Interviewer: What is the target?

Designer: An F5/8 type C domain-containing protein from Kribbella kalugense, possibly just one domain of it.

Interviewer: The target sequence is: MSAVGDTAPVLTVDLGTYKDVSQVDVYSGYGYPNVATGTVLTAFKVEGHTSAGWVQLGSYTANTRALVSTPVTSAAIDQIRLAITDPSSTTPDIARVYEVAAH

The starting minibinder is: GLFRLRIEAEFDLKDDTVKSVILSIAIDDRPPSKPQPVELSKDDFLRPTRHTFPFVIGDKTYTVTITIDKNRLTIKIEQ

Modelled complex:
Amino acid sequence: MSAVGDTAPVLTVDLGTYKDVSQVDVYSGYGYPNVATGTVLTAFKVEGHTSAGWVQLGSYTANTRALVSTPVTSAAIDQIRLAITDPSSTTPDIARVYEVAAH
Amino acid sequence: GLFRLRIEAEFDLKDDTVKSVILSIAIDDRPPSKPQPVELSKDDFLRPTRHTFPFVIGDKTYTVTITIDKNRLTIKIEQ
Repeated sequence: MSAVGDTAPVLTVDLGTYKDVSQVDVYSGYGYPNVATGTVLTAFKVEGHTSAGWVQLGSYTANTRALVSTPVTSAAIDQIRLAITDPSSTTPDIARVYEVAAH
Repeated sequence: GLFRLRIEAEFDLKDDTVKSVILSIAIDDRPPSKPQPVELSKDDFLRPTRHTFPFVIGDKTYTVTITIDKNRLTIKIEQ
């Protein structure tokens, strides 16, 4: 890992109000629905902002799935954040997110 | 209810910037909004910027604000 890159990519979705969220779905990569091999996010964390502050909802490494579903246990969340630590296996300088869904 | 936020976003770690954003929103079982490309300029690379769009979904209008600061992308959805 280089010390280069002032900021790892962060995607924040601010819902504007607290919602009862039971699951966060992250869709990544290029070419949905036939996502090109190795273009998905290789490592990332899914975080939720609660009344007590930011909490980690899920943490993924060596990911090869275009859809990663993170369950959320009974939390009111007003923001969802992706902290991207390894953007892809084939294009290590490019992270590709195409959808974030909350249920 | 279900939120689906399509953010066809590319983050360039070499240039430390967001290279593209195409935004579409779906709430509950309603069809997604028309995809909205965010027109990025040199300003988006040089300083923190903000882009604001109205999205009409059903009988409600949402204000969507996109904040870009290098590789930090925030999308705020307000009714």

Where do they meet?

Designer: Mainly along two target stretches, P9 to D14 and D93 to H103, where binder strands pair through backbone hydrogen bonds. All structures and effects on binding here are computed, not measured.

Interviewer: What do the binder swaps L46->D and K76->R do?

Designer: The predicted effect is positive, making this the best design so far. Helix position 46 has no steady target contact either way. In strand 6, arginine keeps lysine's contact with target D14 and adds a salt bridge. That may help, but the swaps arrive together.

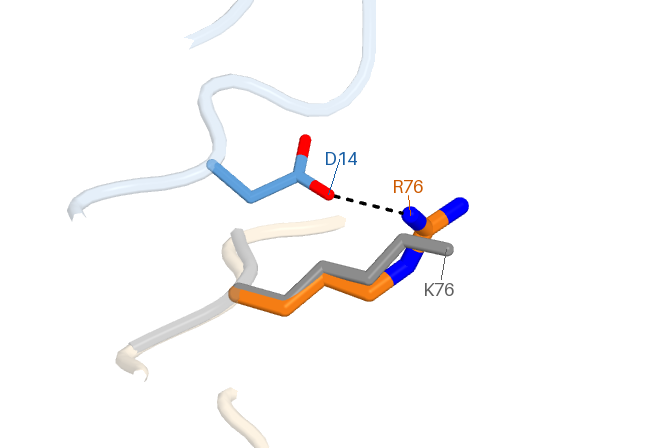
K76->R beside target D14, with the old side chain gray, the new one orange and target residues blue. These views use one predicted model apiece and draw its polar contacts as dashes; the text counts only contacts that most of the models share.

Interviewer: Building on that, R4->K and I7->M?

Designer: They have a negative predicted effect. In strand 1, lysine loses arginine's contact with target E99. The loop methionine keeps target L11 and adds packing against V97 and Y98, so touching more residues is no guarantee of improvement.

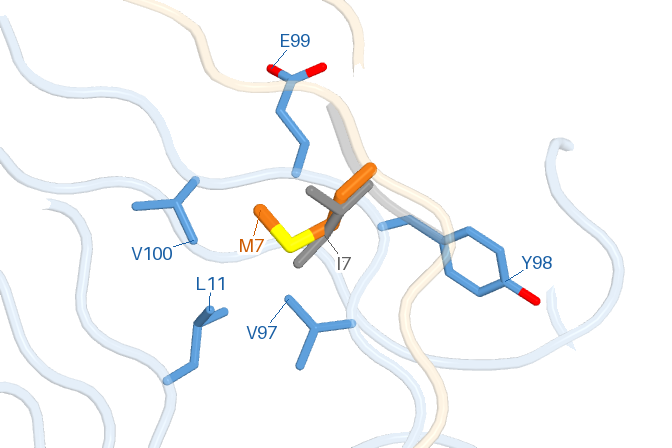
I7->M with target L11, V97, Y98, E99 and V100.

Interviewer: How about F3->H and F11->G?

Designer: The predicted effect is strongly negative. Both positions keep their backbone hydrogen bonds, but histidine loses packing against target V13 and L15, and glycine, in strand 2, loses target P9 and A95. Stripping away hydrophobic contact probably hurts, and glycine may also loosen the strand.

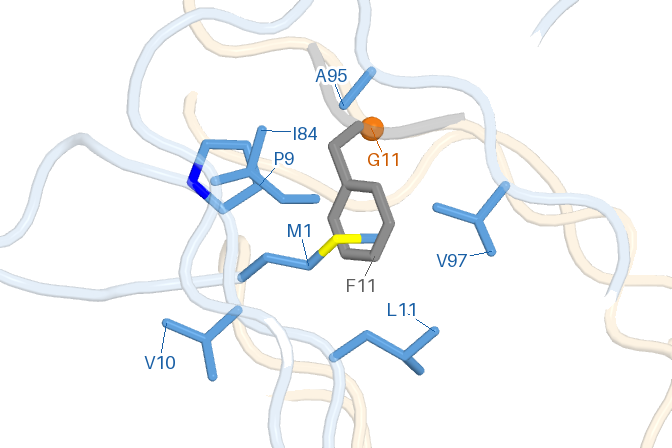
F11->G with target P9, V10, L11, I84, A95 and V97.

Interviewer: And I7->Y with A9->R?

Designer: This mutant's predicted effect is strongly negative. Tyrosine trades target L11 for V97, while arginine loses alanine's backbone bond to V97. Binder F11 also comes away from target P9 and A95, suggesting that the bulkier pair disturbs strand 2.

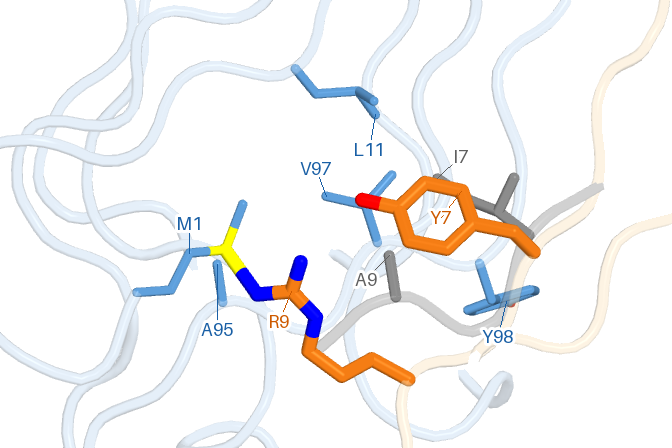
I7->Y and A9->R with target L11, A95, V97 and Y98.

Interviewer: What happens with L5->Y and E10->I?

Designer: The predicted effect is negative. Tyrosine keeps target V13 and reaches L15, but binder F3 loses both, perhaps crowded out. Isoleucine gives up glutamate's salt bridge to target R96 and only grazes I94. Either swap could be responsible.

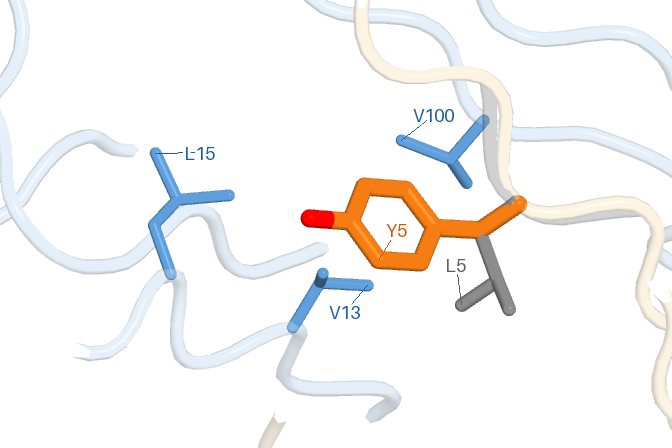
L5->Y with target V13, L15 and V100.

Interviewer: E8->Q and D12->E?

Designer: Their predicted effect is neutral. Glutamine rests on target Y98 as glutamate does, so that contact seems not to need a charge. The longer acid at 12 leaves target I94 and sits near the like-charged D93, with no evident net cost.

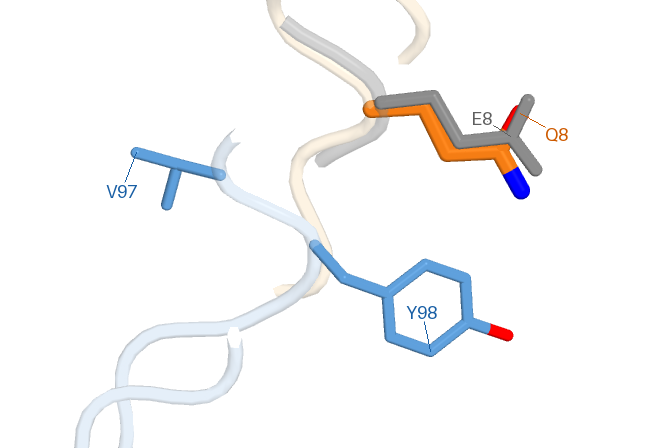
E8->Q with target V97 and Y98.

Interviewer: What about L5->V and R72->L?

Designer: The prediction hardly moves. Valine preserves the packing on target V13 and the backbone bond to V100. In strand 6, leucine lies against target T7 and V10, where arginine only brushes V10, yet the pair gains nothing.

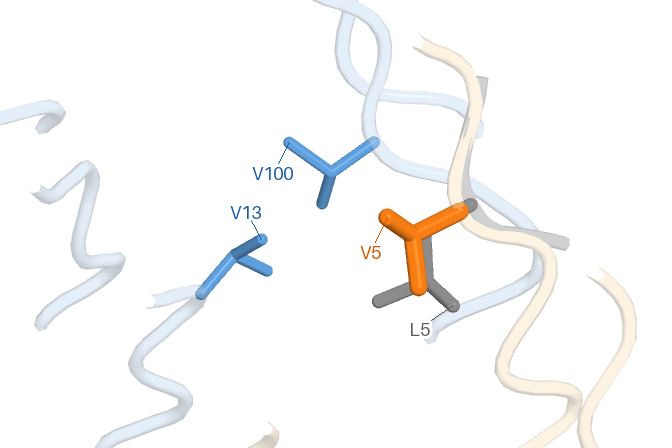
L5->V with target V13 and V100.

Interviewer: Suppose we take L13->V and R72->I.

Designer: The predicted effect is neutral. The smaller loop valine still meets target P9, P87 and D93, and isoleucine settles against target V10. Both positions appear to tolerate these branched hydrophobic side chains.

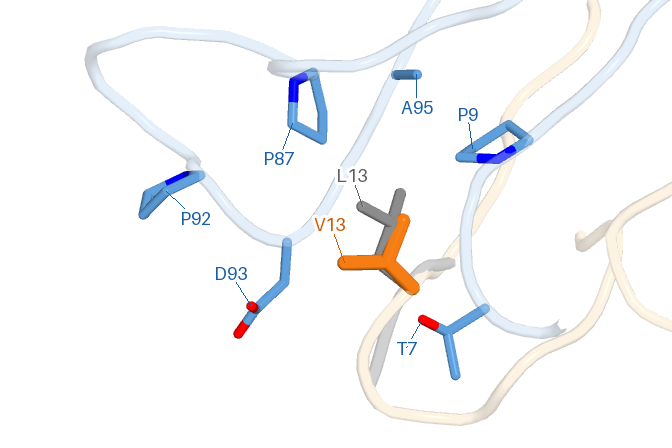
L13->V with target P9, P87, P92 and D93.

Interviewer: And E10->S with L13->I?

Designer: There is essentially no predicted change. Serine loses the salt bridge to target R96, while isoleucine keeps leucine's contacts and adds target I94. Either the bridge is dispensable or the added packing offsets its loss.

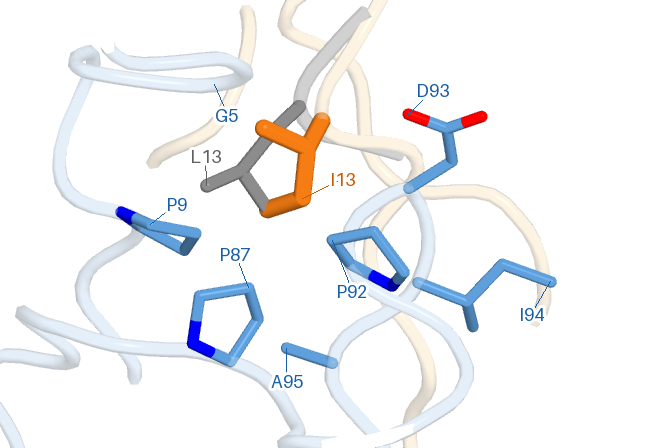
L13->I with target P9, P87, D93 and I94.

Interviewer: How do L73->Y and R76->K fare?

Designer: The predicted effect comes out negative. Tyrosine keeps the backbone bonds to target V10 and T12 but loses leucine's packing on L11, possibly because the ring fits poorly. Lysine also gives up the salt bridge to target D14, so the cause is unresolved.

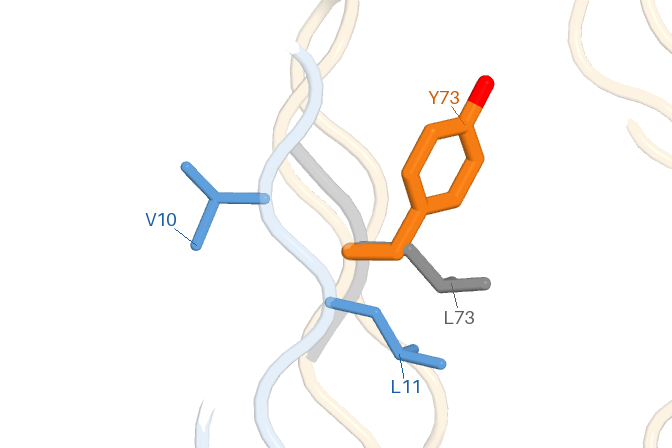
L73->Y with target V10 and L11.

Interviewer: What of F3->L and I7->P?

Designer: The predicted effect is positive, and this becomes the best design so far. Leucine keeps the backbone bond to target A102 but loses V13 and L15. Proline loses the backbone bond to target Y98 and makes only glancing contact. However, binder E8 gains backbone bonds to target V97 and Y98, and binder F11 gains target V10. Proline may shape the loop for better pairing, though neither swap is isolated.

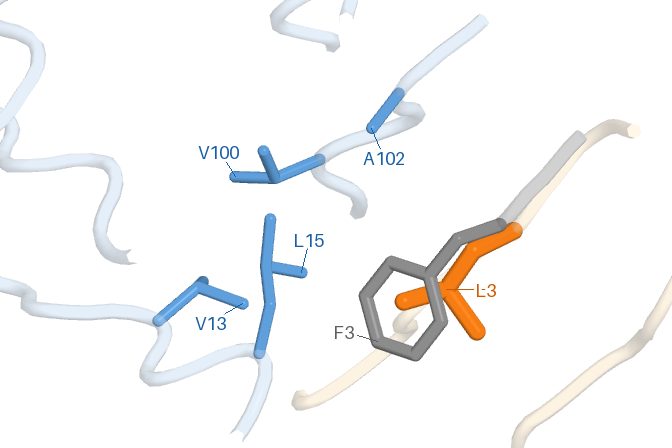
F3->L with target V13, L15, V100 and A102.

Interviewer: From there, L3->V and P7->V?

Designer: Together they have a negative predicted effect. Valine at 3 gains target L15 and K19, and valine at 7 restores the backbone bond to target Y98. But binder R6 loses packing on target E99, and binder F11 on target V10 and L11. Those indirect losses may outweigh the local gains.

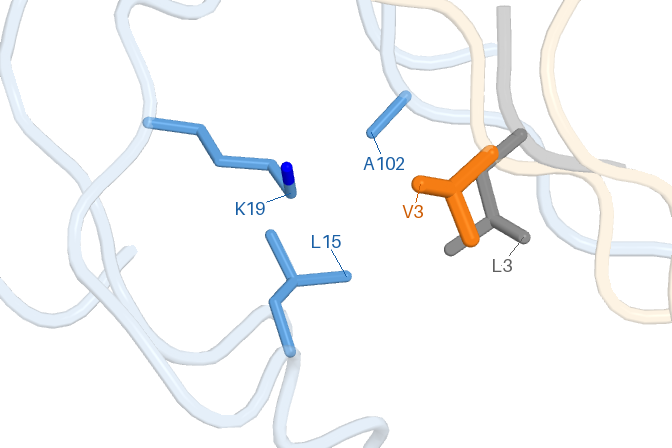
L3->V with target L15, K19 and A102.

Interviewer: What do L73->E and I75->L bring?

Designer: A strongly negative predicted effect, with no reliable placement of the binder. Both original side chains pack against target L11. A charge on that hydrophobic patch is a plausible cause, but there are no dependable new contacts to confirm it.

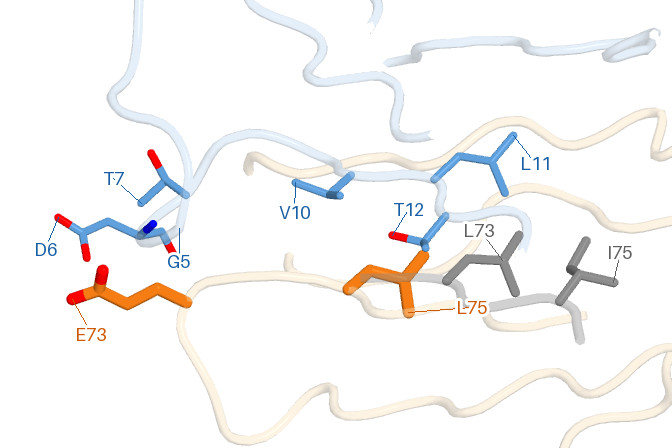
L73->E and I75->L laid onto the earlier design's pose, with target V10, L11 and T12.

Interviewer: L13->K together with R76->K?

Designer: The predicted effect is neutral. Lysine at 13 keeps target P9, P87 and D93, perhaps through its long carbon chain, but loses I94. Lysine at 76 still touches target D14 without the salt bridge, which suggests that bridge is not essential.

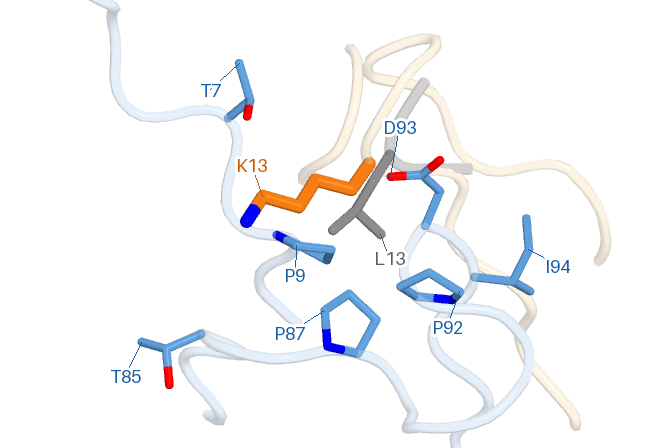
L13->K with target P9, P87, D93 and I94.

Interviewer: How about D16->E and N71->H?

Designer: The prediction stays about level. In strand 3, aspartate only skims target D6 and T7, and glutamate makes no lasting contact. The loop histidine replaces a hydrogen bond to target T7's backbone with packing, while keeping P9 and the backbone bond to V10.

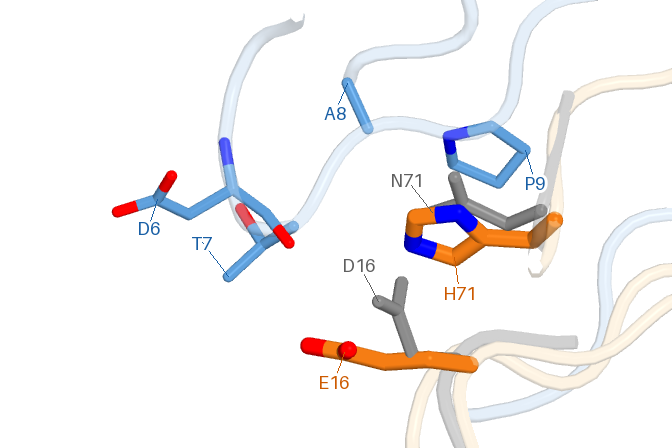
D16->E and N71->H with target D6, T7, A8 and P9.

Interviewer: And D16->P with R72->N?

Designer: Here the predicted effect is strongly negative. Proline makes no steady target contact, asparagine has a looser hold on target V10, and binder F11 loses target V10, L11 and I84. Proline lacks a backbone NH and may distort strand 3, though asparagine could contribute too.

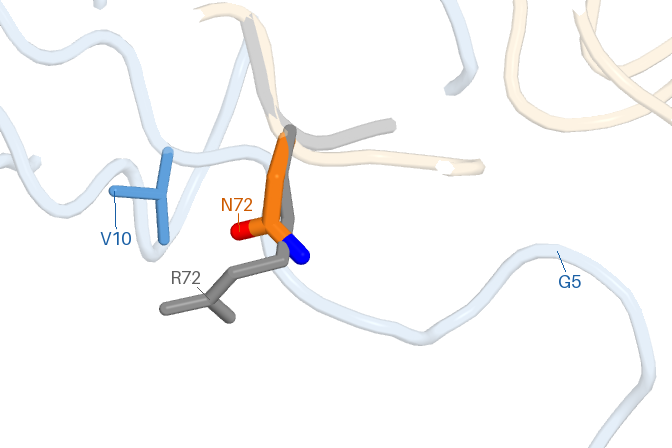
R72->N with target G5 and V10.

Interviewer: What about E8->R and R76->K?

Designer: Their predicted effect is neutral. Despite the reversed charge, position 8 keeps its backbone bonds to target V97 and Y98 and its packing on Y98. Binder R6's hydrogen bond to target Y98 and position 76's salt bridge both go, without a clear penalty.

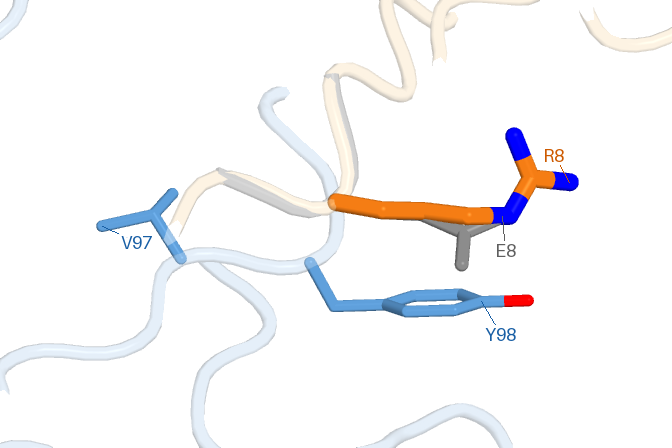
E8->R with target V97 and Y98.

Interviewer: Which design is best overall?

Designer: The one carrying F3->L, I7->P, L46->D and K76->R. It is predicted to bind better than the start, with a confidently modelled interface.

Its sequence is: GLLRLRPEAEFDLKDDTVKSVILSIAIDDRPPSKPQPVELSKDDFDRPTRHTFPFVIGDKTYTVTITIDKNRLTIRIEQ

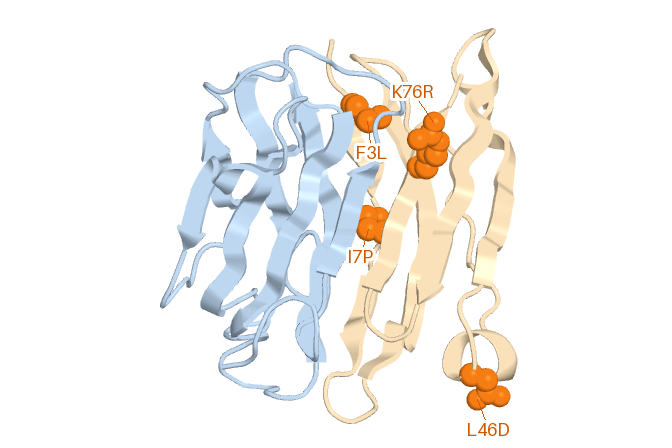
The final complex, with the target pale blue, the binder pale orange and side chains that differ from the start as orange spheres.

Interviewer: So what does this target want from a binder?

Designer: The predictions favor backbone pairing along both stretches: binder positions 3, 5, 8, 9, 11 and 13 with target D93 to A102, and 71, 73, 75 and 77 with target V10 to D14. They favor hydrophobic packing around target L11 from binder F11, L73 and I75, leucine or valine at binder position 5 against target V13, and proline at 7 alongside leucine at 3.

Binder positions 8 and 13 accept varied side chains, and 72 takes arginine, leucine or isoleucine. The salt bridges to target D14 and R96 look optional. Because the swaps come in pairs, the warnings are tentative: avoid glycine at binder position 11, bulky residues at 7 and 9, tyrosine at 5 or 73, a charge at 73, and proline at 16 paired with asparagine at 72.